Reshaping a nanobody against an antirepressor protein

The target was an antirepressor protein C-terminal domain-containing protein from Gammaproteobacteria.

Target sequence: MNAPQRPQPPRVLGQRYTLQEAAALLGTGRNTLCKRLRELGMLDASNVATRPHTSTGRLVVELKAYENPGLGAERPYGKTLVTERGLLYIANRLNIRIQREAANDG

Starting nanobody, numbered sequentially along the chain: EVQLVESGGGLVQPGGSLTLSCAASGFDFKYLSLAWYRQAPGKKRELVAFIFVSGYPTYMDSVKGRFTISRDNAKNSVYLQMNSLRAEDTAVYYCAAWPRDSPPASWGQGTLVTVSS

Modelled complex:
Amino acid sequence: MNAPQRPQPPRVLGQRYTLQEAAALLGTGRNTLCKRLRELGMLDASNVATRPHTSTGRLVVELKAYENPGLGAERPYGKTLVTERGLLYIANRLNIRIQREAANDG
Amino acid sequence: EVQLVESGGGLVQPGGSLTLSCAASGFDFKYLSLAWYRQAPGKKRELVAFIFVSGYPTYMDSVKGRFTISRDNAKNSVYLQMNSLRAEDTAVYYCAAWPRDSPPASWGQGTLVTVSS
């Protein structure tokens, strides 16, 4: 393990990825990843993260509201994000190497 | 159509707690997603929390860690547990639902929460 003279920032620890970003890191497309995650029970039919995986901190649902929520308000929706823990879990379950940019592991 | 009735509002000191309830009728509750909104004097109504049909809770950042939304399908009710209340939480709180997953929302009449010394 190569550590610089100051601690390297954790590689995307605390980072939340969109499904498209997570798919890129796993070397696949967003639609393919979503299909795989639905097959694993990690997403429901609407691509919203399921309870076991939100409880463990693998996936997060970010609440989104439409503008002007008074009269005529649209229903709020949830955007599924993948945490670093979630990415590692998915990579392991799918037996995929995470494809990151070249790192400064100097 | 869906009828929503909020209760549990009141006067509370900063740092205090309240639980709001919203009873729903006129629709099969287990198929509703429900939200709490609030409106402070002179401000636009804003989303606070949303609970999916599955029971998964979500929150806007301003209340995350302090408020908990929950549902009890047997009682046709949604709740908002509010902890660590602050003066800026003073508002009328509204329950909302979308039986057709589209506008218009069904709204309750609101319940007033006042956080004051």
């Amino acid at each position: 393990m190569n550590a610089p003279q100051r601690p390297q920032p954790p590689r995307v620890l605390g980072q939340r990825y969109t499904l498209q970003e997570a798919a890129a890191l796993l070397g696949t497309g967003r639609n393919t990843l979503c299909k795989r995650l639905r097959e694993l029970g990690m997403l429901d039919a609407s691509n919203v993260a399921t309870r076991p995986h939100t409880s463990t901190g693998r996936l997060v649902v970010e609440l989104k509201a439409y503008e002007n929520p008074g009269l005529g308000a649209e229903r709020p929706y949830g955007k599924t994000l993948v945490t670093e823990r979630g990415l590692l879990y998915i990579a392991n379950r799918l037996n995929i190497r995470i494809q990151r940019e070249a790192a400064n592991d100097g | 159509e869906v009828q929503l009735v909020e209760s549990g509002g009141g006067l509370v000191q900063p740092g205090g707690s309240l639980t709001l309830s919203c009873a729903a009728s006129g629709f099969d509750f287990k198929y509703l997603s429900l939200a709490w909104y609030r409106q402070a004097p002179g401000k636009k109504r804003e989303l606070v929390a949303f609970i999916f049909v599955s029971g998964y809770p979500t929150y806007m950042d301003s209340v995350k860690g302090r408020f908990t939304i929950s549902r009890d399908n047997a009682k046709n009710s949604v709740y908002l547990q509010m902890n660590s209340l602050r003066a800026e939480d003073t508002a009328v709180y509204y329950c909302a639902a979308w039986p057709r997953d589209s506008p218009p929302a069904s709204w309750g009449q609101g319940t007033l929460v006042t956080v004051s010394s």

All structures and shifts in binding described here were computed predictions, not measurements.

1. Y56V replaced a tyrosine in the binder's CDR2 that rested against the target's Thr54 and Val61. With this change introduced, binding was predicted to improve. The valine only grazed the target's Ala49 and Arg51, so new contacts did not explain the gain, although a compact side chain may have been easier to accommodate than a ring. This mutant became the baseline.

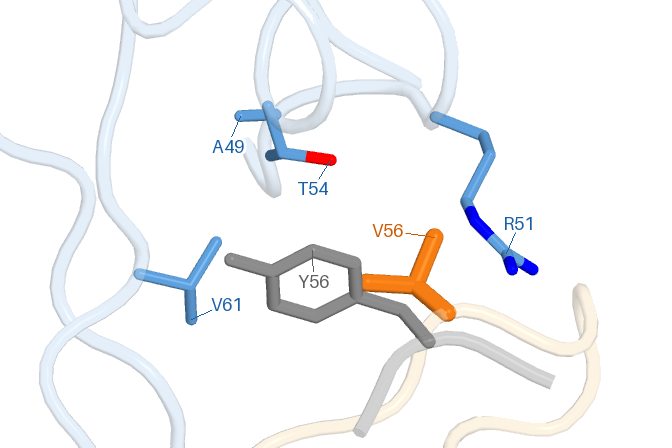
Y56V near Ala49, Arg51, Thr54 and Val61, with the old side chain gray, the new one orange and these target residues blue. Here and below, any dashes link polar atoms that lie close in one sampled model; the text counts only contacts that most of the models share.

2. S33D in CDR1 came with F50E and F52L in CDR2. Ser33 had brushed the target's Arg75, Phe50 had lain against its Leu63, Arg75 and Pro76, and Phe52 against its Val48 and Val61. The model suggested that the changes left affinity far lower than before. No reliable bound arrangement emerged. Removing aromatic rings and putting a charge beside a largely nonpolar surface were plausible causes, and the mutant was dropped.

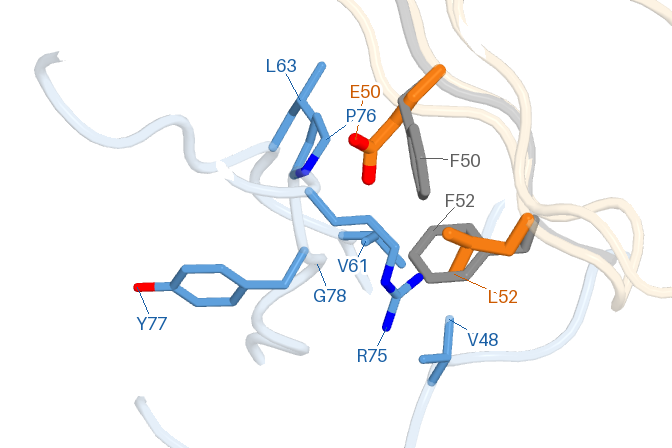
F50E and F52L laid onto the earlier design's pose, near target residues including Val48, Val61, Leu63, Arg75 and Pro76.

3. F52I alone replaced the binder ring that covered the target's Val48 and Val61. Compared with the baseline, it was predicted to reduce affinity greatly. The binder could not be placed with confidence. Since isoleucine is also hydrophobic, the site probably needed the reach or flat shape of phenylalanine. Phe52 stayed.

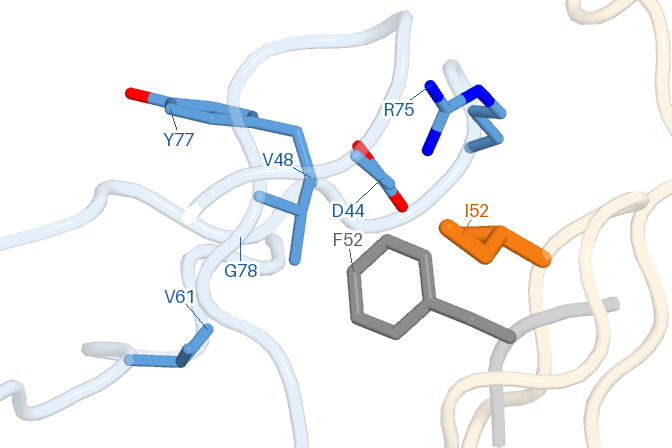
F52I with the target's Asp44, Val48, Val61, Arg75, Tyr77 and Gly78.

4. S54N in CDR2 was combined with P103R and A105V in CDR3. In the baseline, Ser54 had no lasting partner, Pro103 leaned on the target's Glu74, and Ala105 just reached its Ala73. Introduced into this binder, the set was a predicted improvement for binding. Asn54 hydrogen-bonded to the target's Asp44 and Ala49 backbone, Val105 settled against its Gly72 and Ala73, and Arg103 made no stable contact. Elsewhere, binder Phe52 met target Gly78, binder Val56 met target Thr54, and binder Trp107 hydrogen-bonded to the target's Leu71 backbone. The longer polar side chain and the added packing may both have helped. All three changes were carried forward.

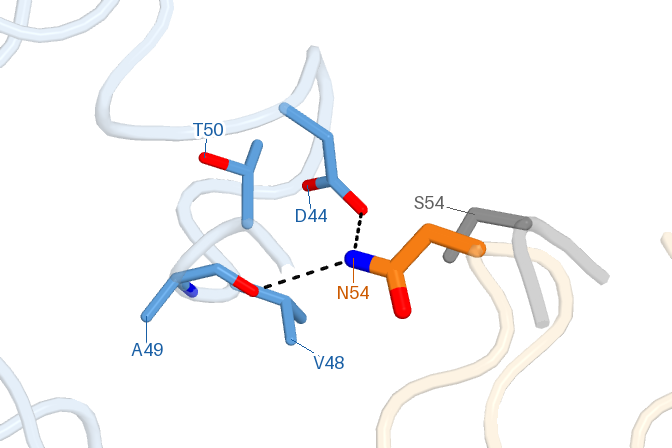
S54N with the target's Asp44, Val48, Ala49 and Thr50.

5. S33A removed the hydroxyl from a CDR1 serine that lightly touched the target's Arg75. Judged against the baseline, it conferred essentially no change in predicted binding. Alanine kept the same glancing contact, suggesting that the hydroxyl contributed little. The baseline retained serine.

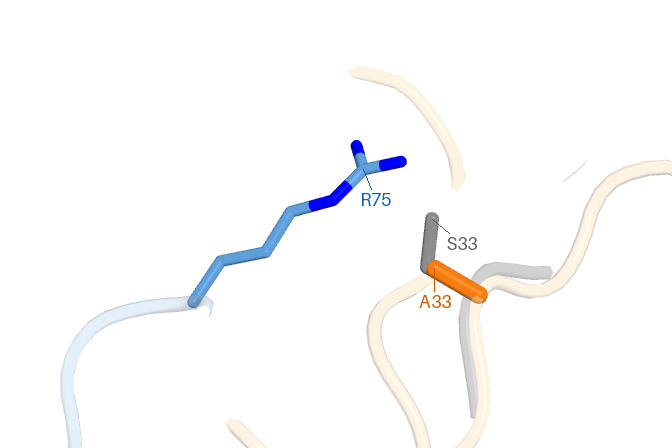
S33A beside the target's Arg75.

6. N54H replaced the CDR2 asparagine bonded to the target's Asp44 and Ala49 backbone. If tested, it was expected to come out level with the baseline. Histidine lay against Asp44 and hydrogen-bonded to it, while the Ala49 bond and the contact of binder Phe52 with target Gly78 disappeared. Keeping a hydrogen bond to Asp44 may have been enough. Asn54 remained.

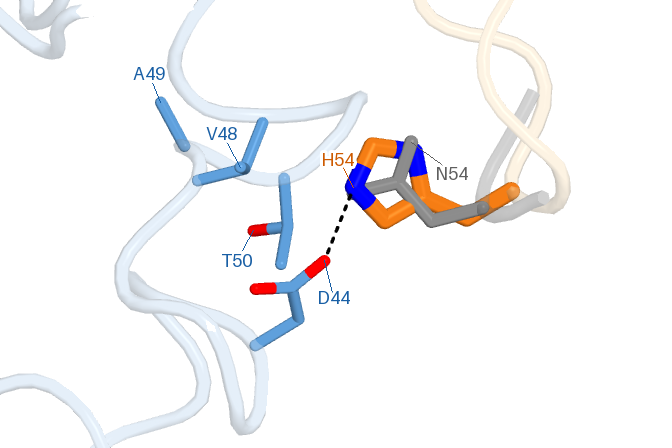
N54H with the target's Asp44, Val48, Ala49 and Thr50.

7. P99W exchanged a CDR3 proline that had no persistent contact with the target. With tryptophan introduced, binding was predicted to improve. Trp99 had no persistent contact either, but other contacts changed. The binder's framework Tyr37 left target Pro69 to lie against target Glu74 and hydrogen-bond to its backbone, and binder Lys44 formed a salt bridge with target Glu67. Binder Phe50 lost target Arg75, and binder Trp98 lost its bond to the target's Ala73 backbone. The benefit was presumably indirect, perhaps because removing proline let the loop settle differently. This mutant became the baseline.

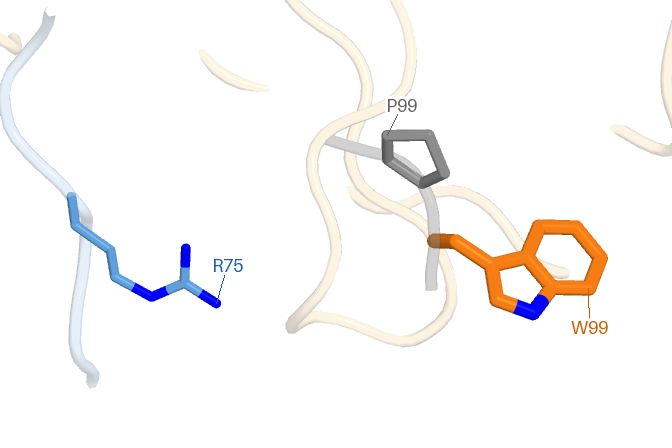
P99W with the target's Arg75.

8. T58I in CDR2 accompanied W98L and S102E in CDR3. Thr58 had touched the target's Val61 and Leu63, Trp98 had spanned its Leu71, Arg75 and Pro76, and the Ser102 backbone had hydrogen-bonded to its Arg75. The model suggested that affinity ended up much lower than before. Ile58 kept the same partners, Leu98 no longer reached Leu71, and Glu102 lay against target Tyr66 and hydrogen-bonded to it. The binder's Trp99 backbone took over the Arg75 bond, but its Tyr37 and Leu47 lost contacts. Loss of the broad tryptophan ring was a plausible cause, though never isolated. The set was discarded.

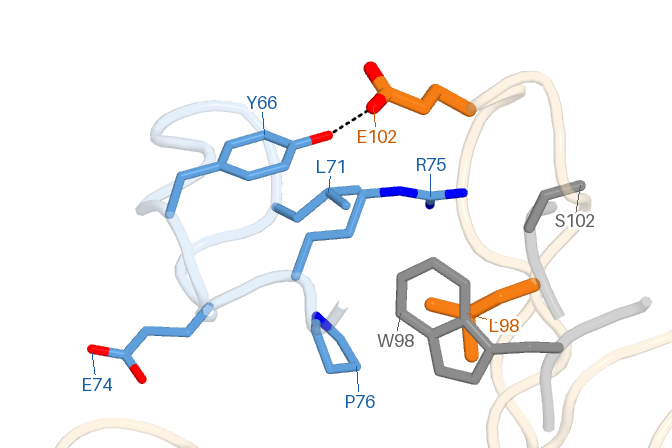
W98L and S102E with the target's Tyr66, Leu71, Glu74, Arg75 and Pro76.

9. F50T shortened the CDR2 residue that sat against the target's Leu63 and Pro76. Relative to the baseline, it was predicted to reduce affinity sharply. Threonine reached only Leu63, and the binder's framework lost its salt bridge to target Glu67 and some contact with target Glu74. New contacts with the target's Asp44, Arg75 and Tyr77 did not compensate. The ring probably both covered a nonpolar patch and helped seat the framework, and Phe50 was kept.

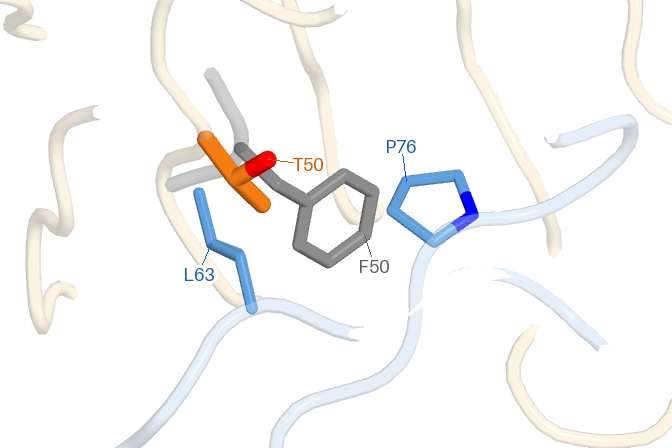
F50T with the target's Leu63 and Pro76.

10. S102K altered the CDR3 serine whose backbone hydrogen-bonded to the target's Arg75. Introduced into this binder, it was a neutral change for computed binding. Lysine preserved the bond, which likely explained the tolerance, since a main-chain interaction need not depend on the side chain. The baseline was unchanged.

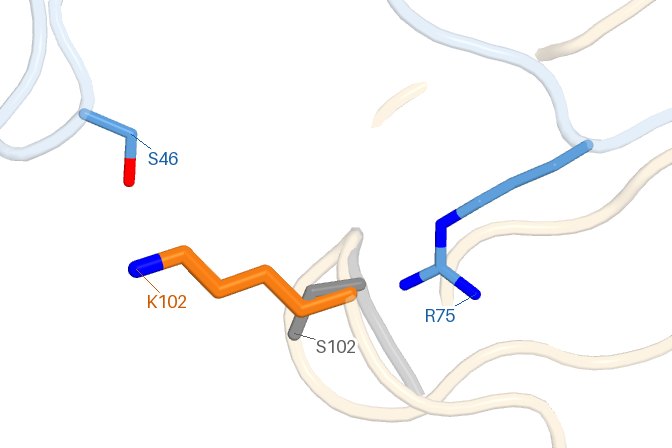
S102K with the target's Ser46 and Arg75.

11. D28T in CDR1 joined S102D and P104F in CDR3. Asp28 had no regular partner, the Ser102 backbone bonded to target Arg75, and Pro104 rested on target Leu71. Judged against the baseline, the set conferred about the same predicted binding. Thr28 stayed unengaged, Asp102 added a salt bridge to Arg75, and Phe104 lay on Leu71, now joined by binder Trp107. However, the binder's Tyr37, Leu47 and Val56 each lost some packing, so gains and losses may have cancelled. None of the changes was kept.

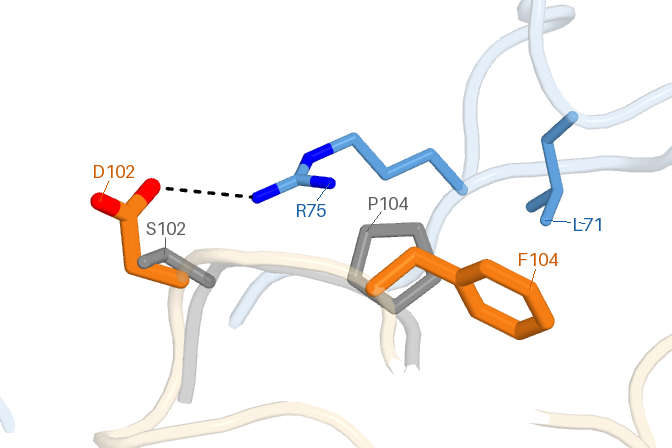
P104F and S102D with the target's Leu71 and Arg75.

12. N54S, V56T and T58K all fell in CDR2. Asn54 had bonded to the target's Asp44 and Ala49, Val56 had nestled among its Thr50, Arg51, Thr54 and Val61, and Thr58 had touched its Val61 and Leu63. If tested, this mutant was expected to finish far behind the baseline. It gave no trustworthy complex. A shorter hydrogen-bond donor, a more polar residue at 56 and a charge facing hydrophobic residues could each have contributed. The baseline stood.

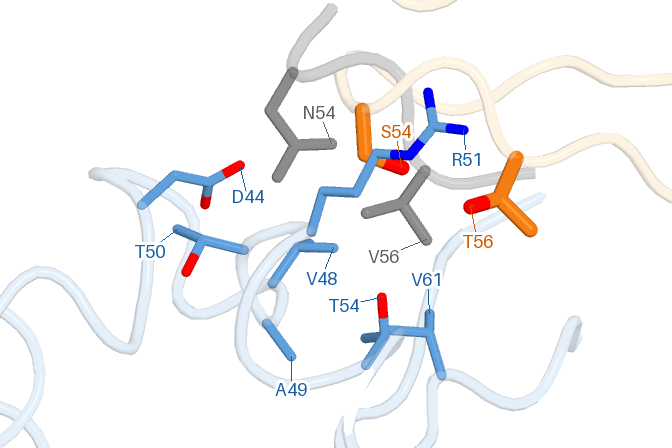
V56T and N54S with the target's Asp44, Val48, Ala49, Thr50, Arg51, Thr54 and Val61.

13. N54S and W99P restored starting residues, alongside T58A. Asn54 had bonded to the target's Asp44 and Ala49, Thr58 had met its Val61 and Leu63, and Trp99 had no stable partner. With these changes introduced, binding was predicted to weaken greatly. Ser54 only skimmed target Arg51, Ala58 kept the same neighbors, and Pro99 remained unengaged. The binder shifted, gaining contacts through Ser33, Phe50 and Trp98 but losing those of Tyr37 with target Glu74 and Lys44 with target Glu67. Undoing earlier gains was the likely explanation, and the mutant was dropped.

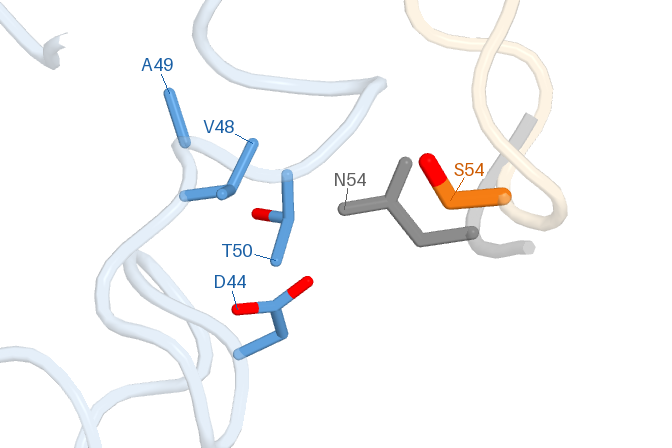
N54S with the target's Asp44, Val48, Ala49 and Thr50.

14. R103N replaced a CDR3 arginine that made no sustained contact with the target. The model suggested that this left affinity about where it was. Asparagine grazed target Arg75, and binder Trp107 gained contact with target Leu71. The positive charge therefore seemed dispensable, although Arg103 stayed in the baseline.

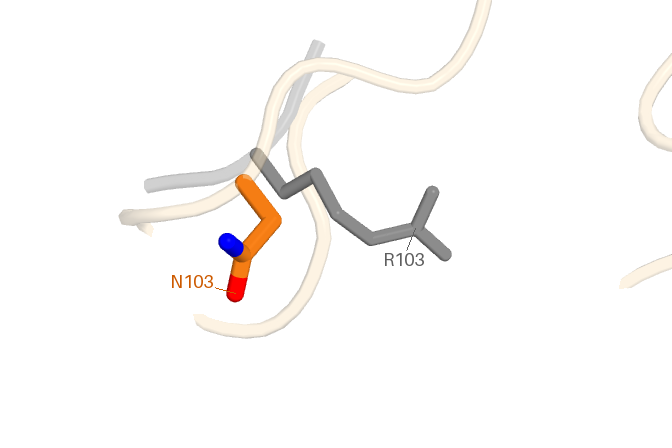
R103N, with no target residue close enough to be drawn.

15. F52R and N54S in CDR2 came with W98Y in CDR3. Phe52 had covered the target's Val48, Val61 and Gly78, Asn54 had bonded to its Asp44 and Ala49, and Trp98 had lain across its Leu71, Arg75 and Pro76. Compared with the baseline, the combination was predicted to reduce affinity severely. No dependable binding geometry was found. Arginine probably suited the nonpolar patch poorly, but its effect could not be separated from the others. The set was rejected.

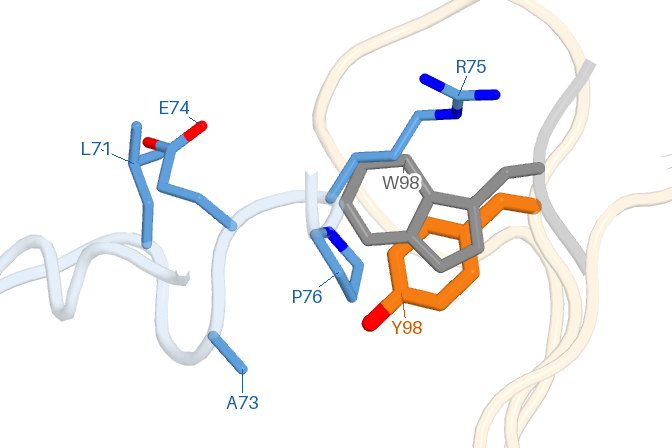
W98Y with the target's Leu71, Ala73, Glu74, Arg75 and Pro76.

16. F52L, now on its own, replaced the CDR2 ring lying over the target's Val48, Val61 and Gly78. Introduced into this binder, it was a large setback for predicted binding. The binder's placement was again uncertain. Leucine, like isoleucine, apparently could not substitute for a broad aromatic face, and Phe52 was retained.

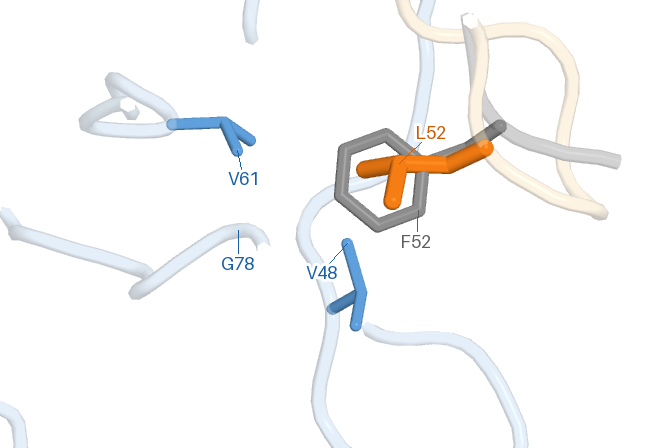
F52L with the target's Val48, Val61 and Gly78.

17. F52M, G55I and V56T altered CDR2 together. Phe52 had contacted the target's Val48, Val61 and Gly78, the Gly55 backbone had hydrogen-bonded to its Arg51, and Val56 had sat among its Thr50, Arg51, Thr54 and Val61. Judged against the baseline, the changes conferred greatly diminished binding in the model. No convincing complex formed. Losing the ring may have sufficed, though a branched residue in place of glycine could also have strained the loop. The baseline was kept.

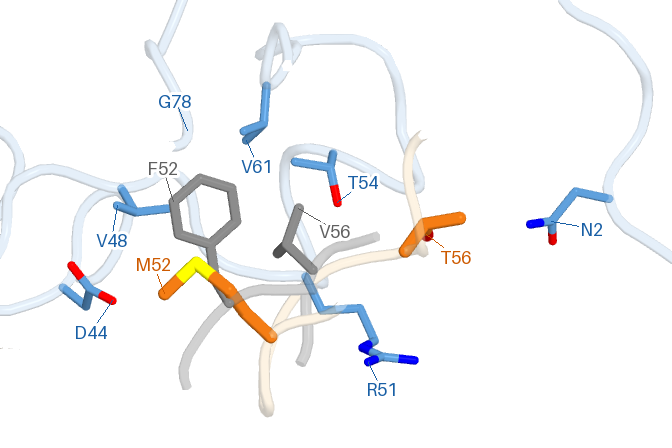
V56T and F52M near target residues including Val48, Arg51, Thr54, Val61 and Gly78.

18. N54T replaced the CDR2 amide that hydrogen-bonded to the target's Asp44 and Ala49 backbone. If tested, it was expected to come out behind the baseline. The threonine made only faint contact with the target's Asp44, Ala49 and Arg51, and binder Val56 lost target Thr50. Its hydroxyl probably lacked the reach that let asparagine and histidine bond to Asp44. Asn54 stayed.

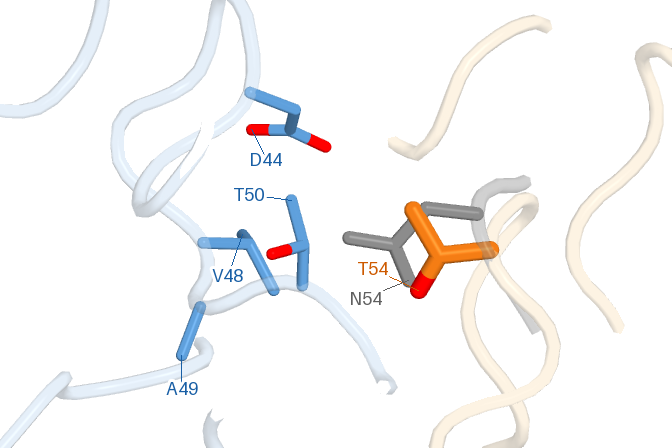
N54T with the target's Asp44, Val48, Ala49 and Thr50.

19. G55T and V56L in CDR2 were combined with S102D in CDR3. The Gly55 and Ser102 backbones had bonded to the target's Arg51 and Arg75, respectively, and Val56 had fitted against its Thr50, Arg51, Thr54 and Val61. With these changes introduced, binding was predicted to weaken greatly. Thr55 and Asp102 made only passing contacts, Leu56 kept just Arg51, and the binder's Leu47, Thr58 and Met60 lost some packing. Because S102D had appeared in a neutral mutant, added bulk in CDR2 was the likelier cause. The changes were not kept.

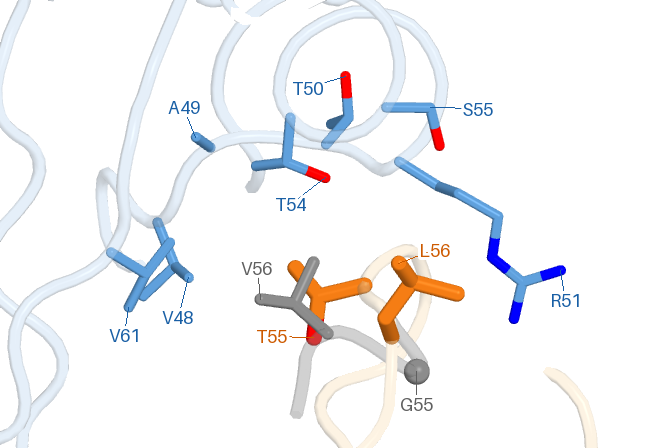
V56L and G55T near target residues including Val48, Ala49, Thr50, Arg51, Thr54 and Val61.

The best design carried Y56V, S54N, P103R, A105V and P99W. It was predicted to bind far better than the starting nanobody, and its interface was modelled with confidence.

Final sequence: EVQLVESGGGLVQPGGSLTLSCAASGFDFKYLSLAWYRQAPGKKRELVAFIFVNGVPTYMDSVKGRFTISRDNAKNSVYLQMNSLRAEDTAVYYCAAWWRDSRPVSWGQGTLVTVSS

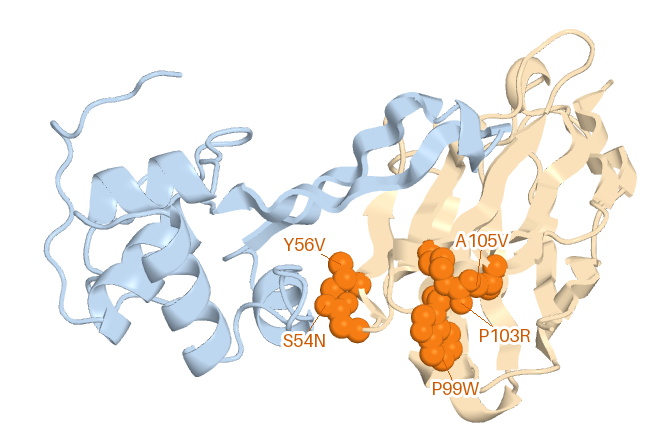
The whole final complex, with the target pale blue, the binder pale orange and the side chains that differ from the start as orange spheres.

The predictions favored a binder that covered the target's nonpolar surface with aromatic rings: Phe50 on the target's Leu63 and Pro76, and Phe52 on its Val48, Val61 and Gly78. Binder Trp98, across the target's Leu71, Arg75 and Pro76, probably belonged with them, although it was only changed in combinations. In CDR2, the favored pattern was a hydrogen-bond donor at 54 long enough to reach target Asp44, either asparagine or histidine, followed by glycine at 55, a compact valine at 56 and threonine at 58. The evidence for 55 and 58 also came only from combinations.

The framework contributed too, with binder Tyr37 engaging target Glu74, binder Lys44 pairing with target Glu67, and binder Leu47 and Met60 covering the target's Leu63 and Ala65. Tryptophan was favored over proline at binder position 99, apparently through an indirect effect, while positions 33, 102 and 103 tolerated the single changes tried. The predictions argued against replacing the binder's rings at 50 and 52 with nonaromatic side chains, shortening its reach at 54 and, less certainly, adding bulk at 55 and 56 or pointing charges at the target's hydrophobic patch.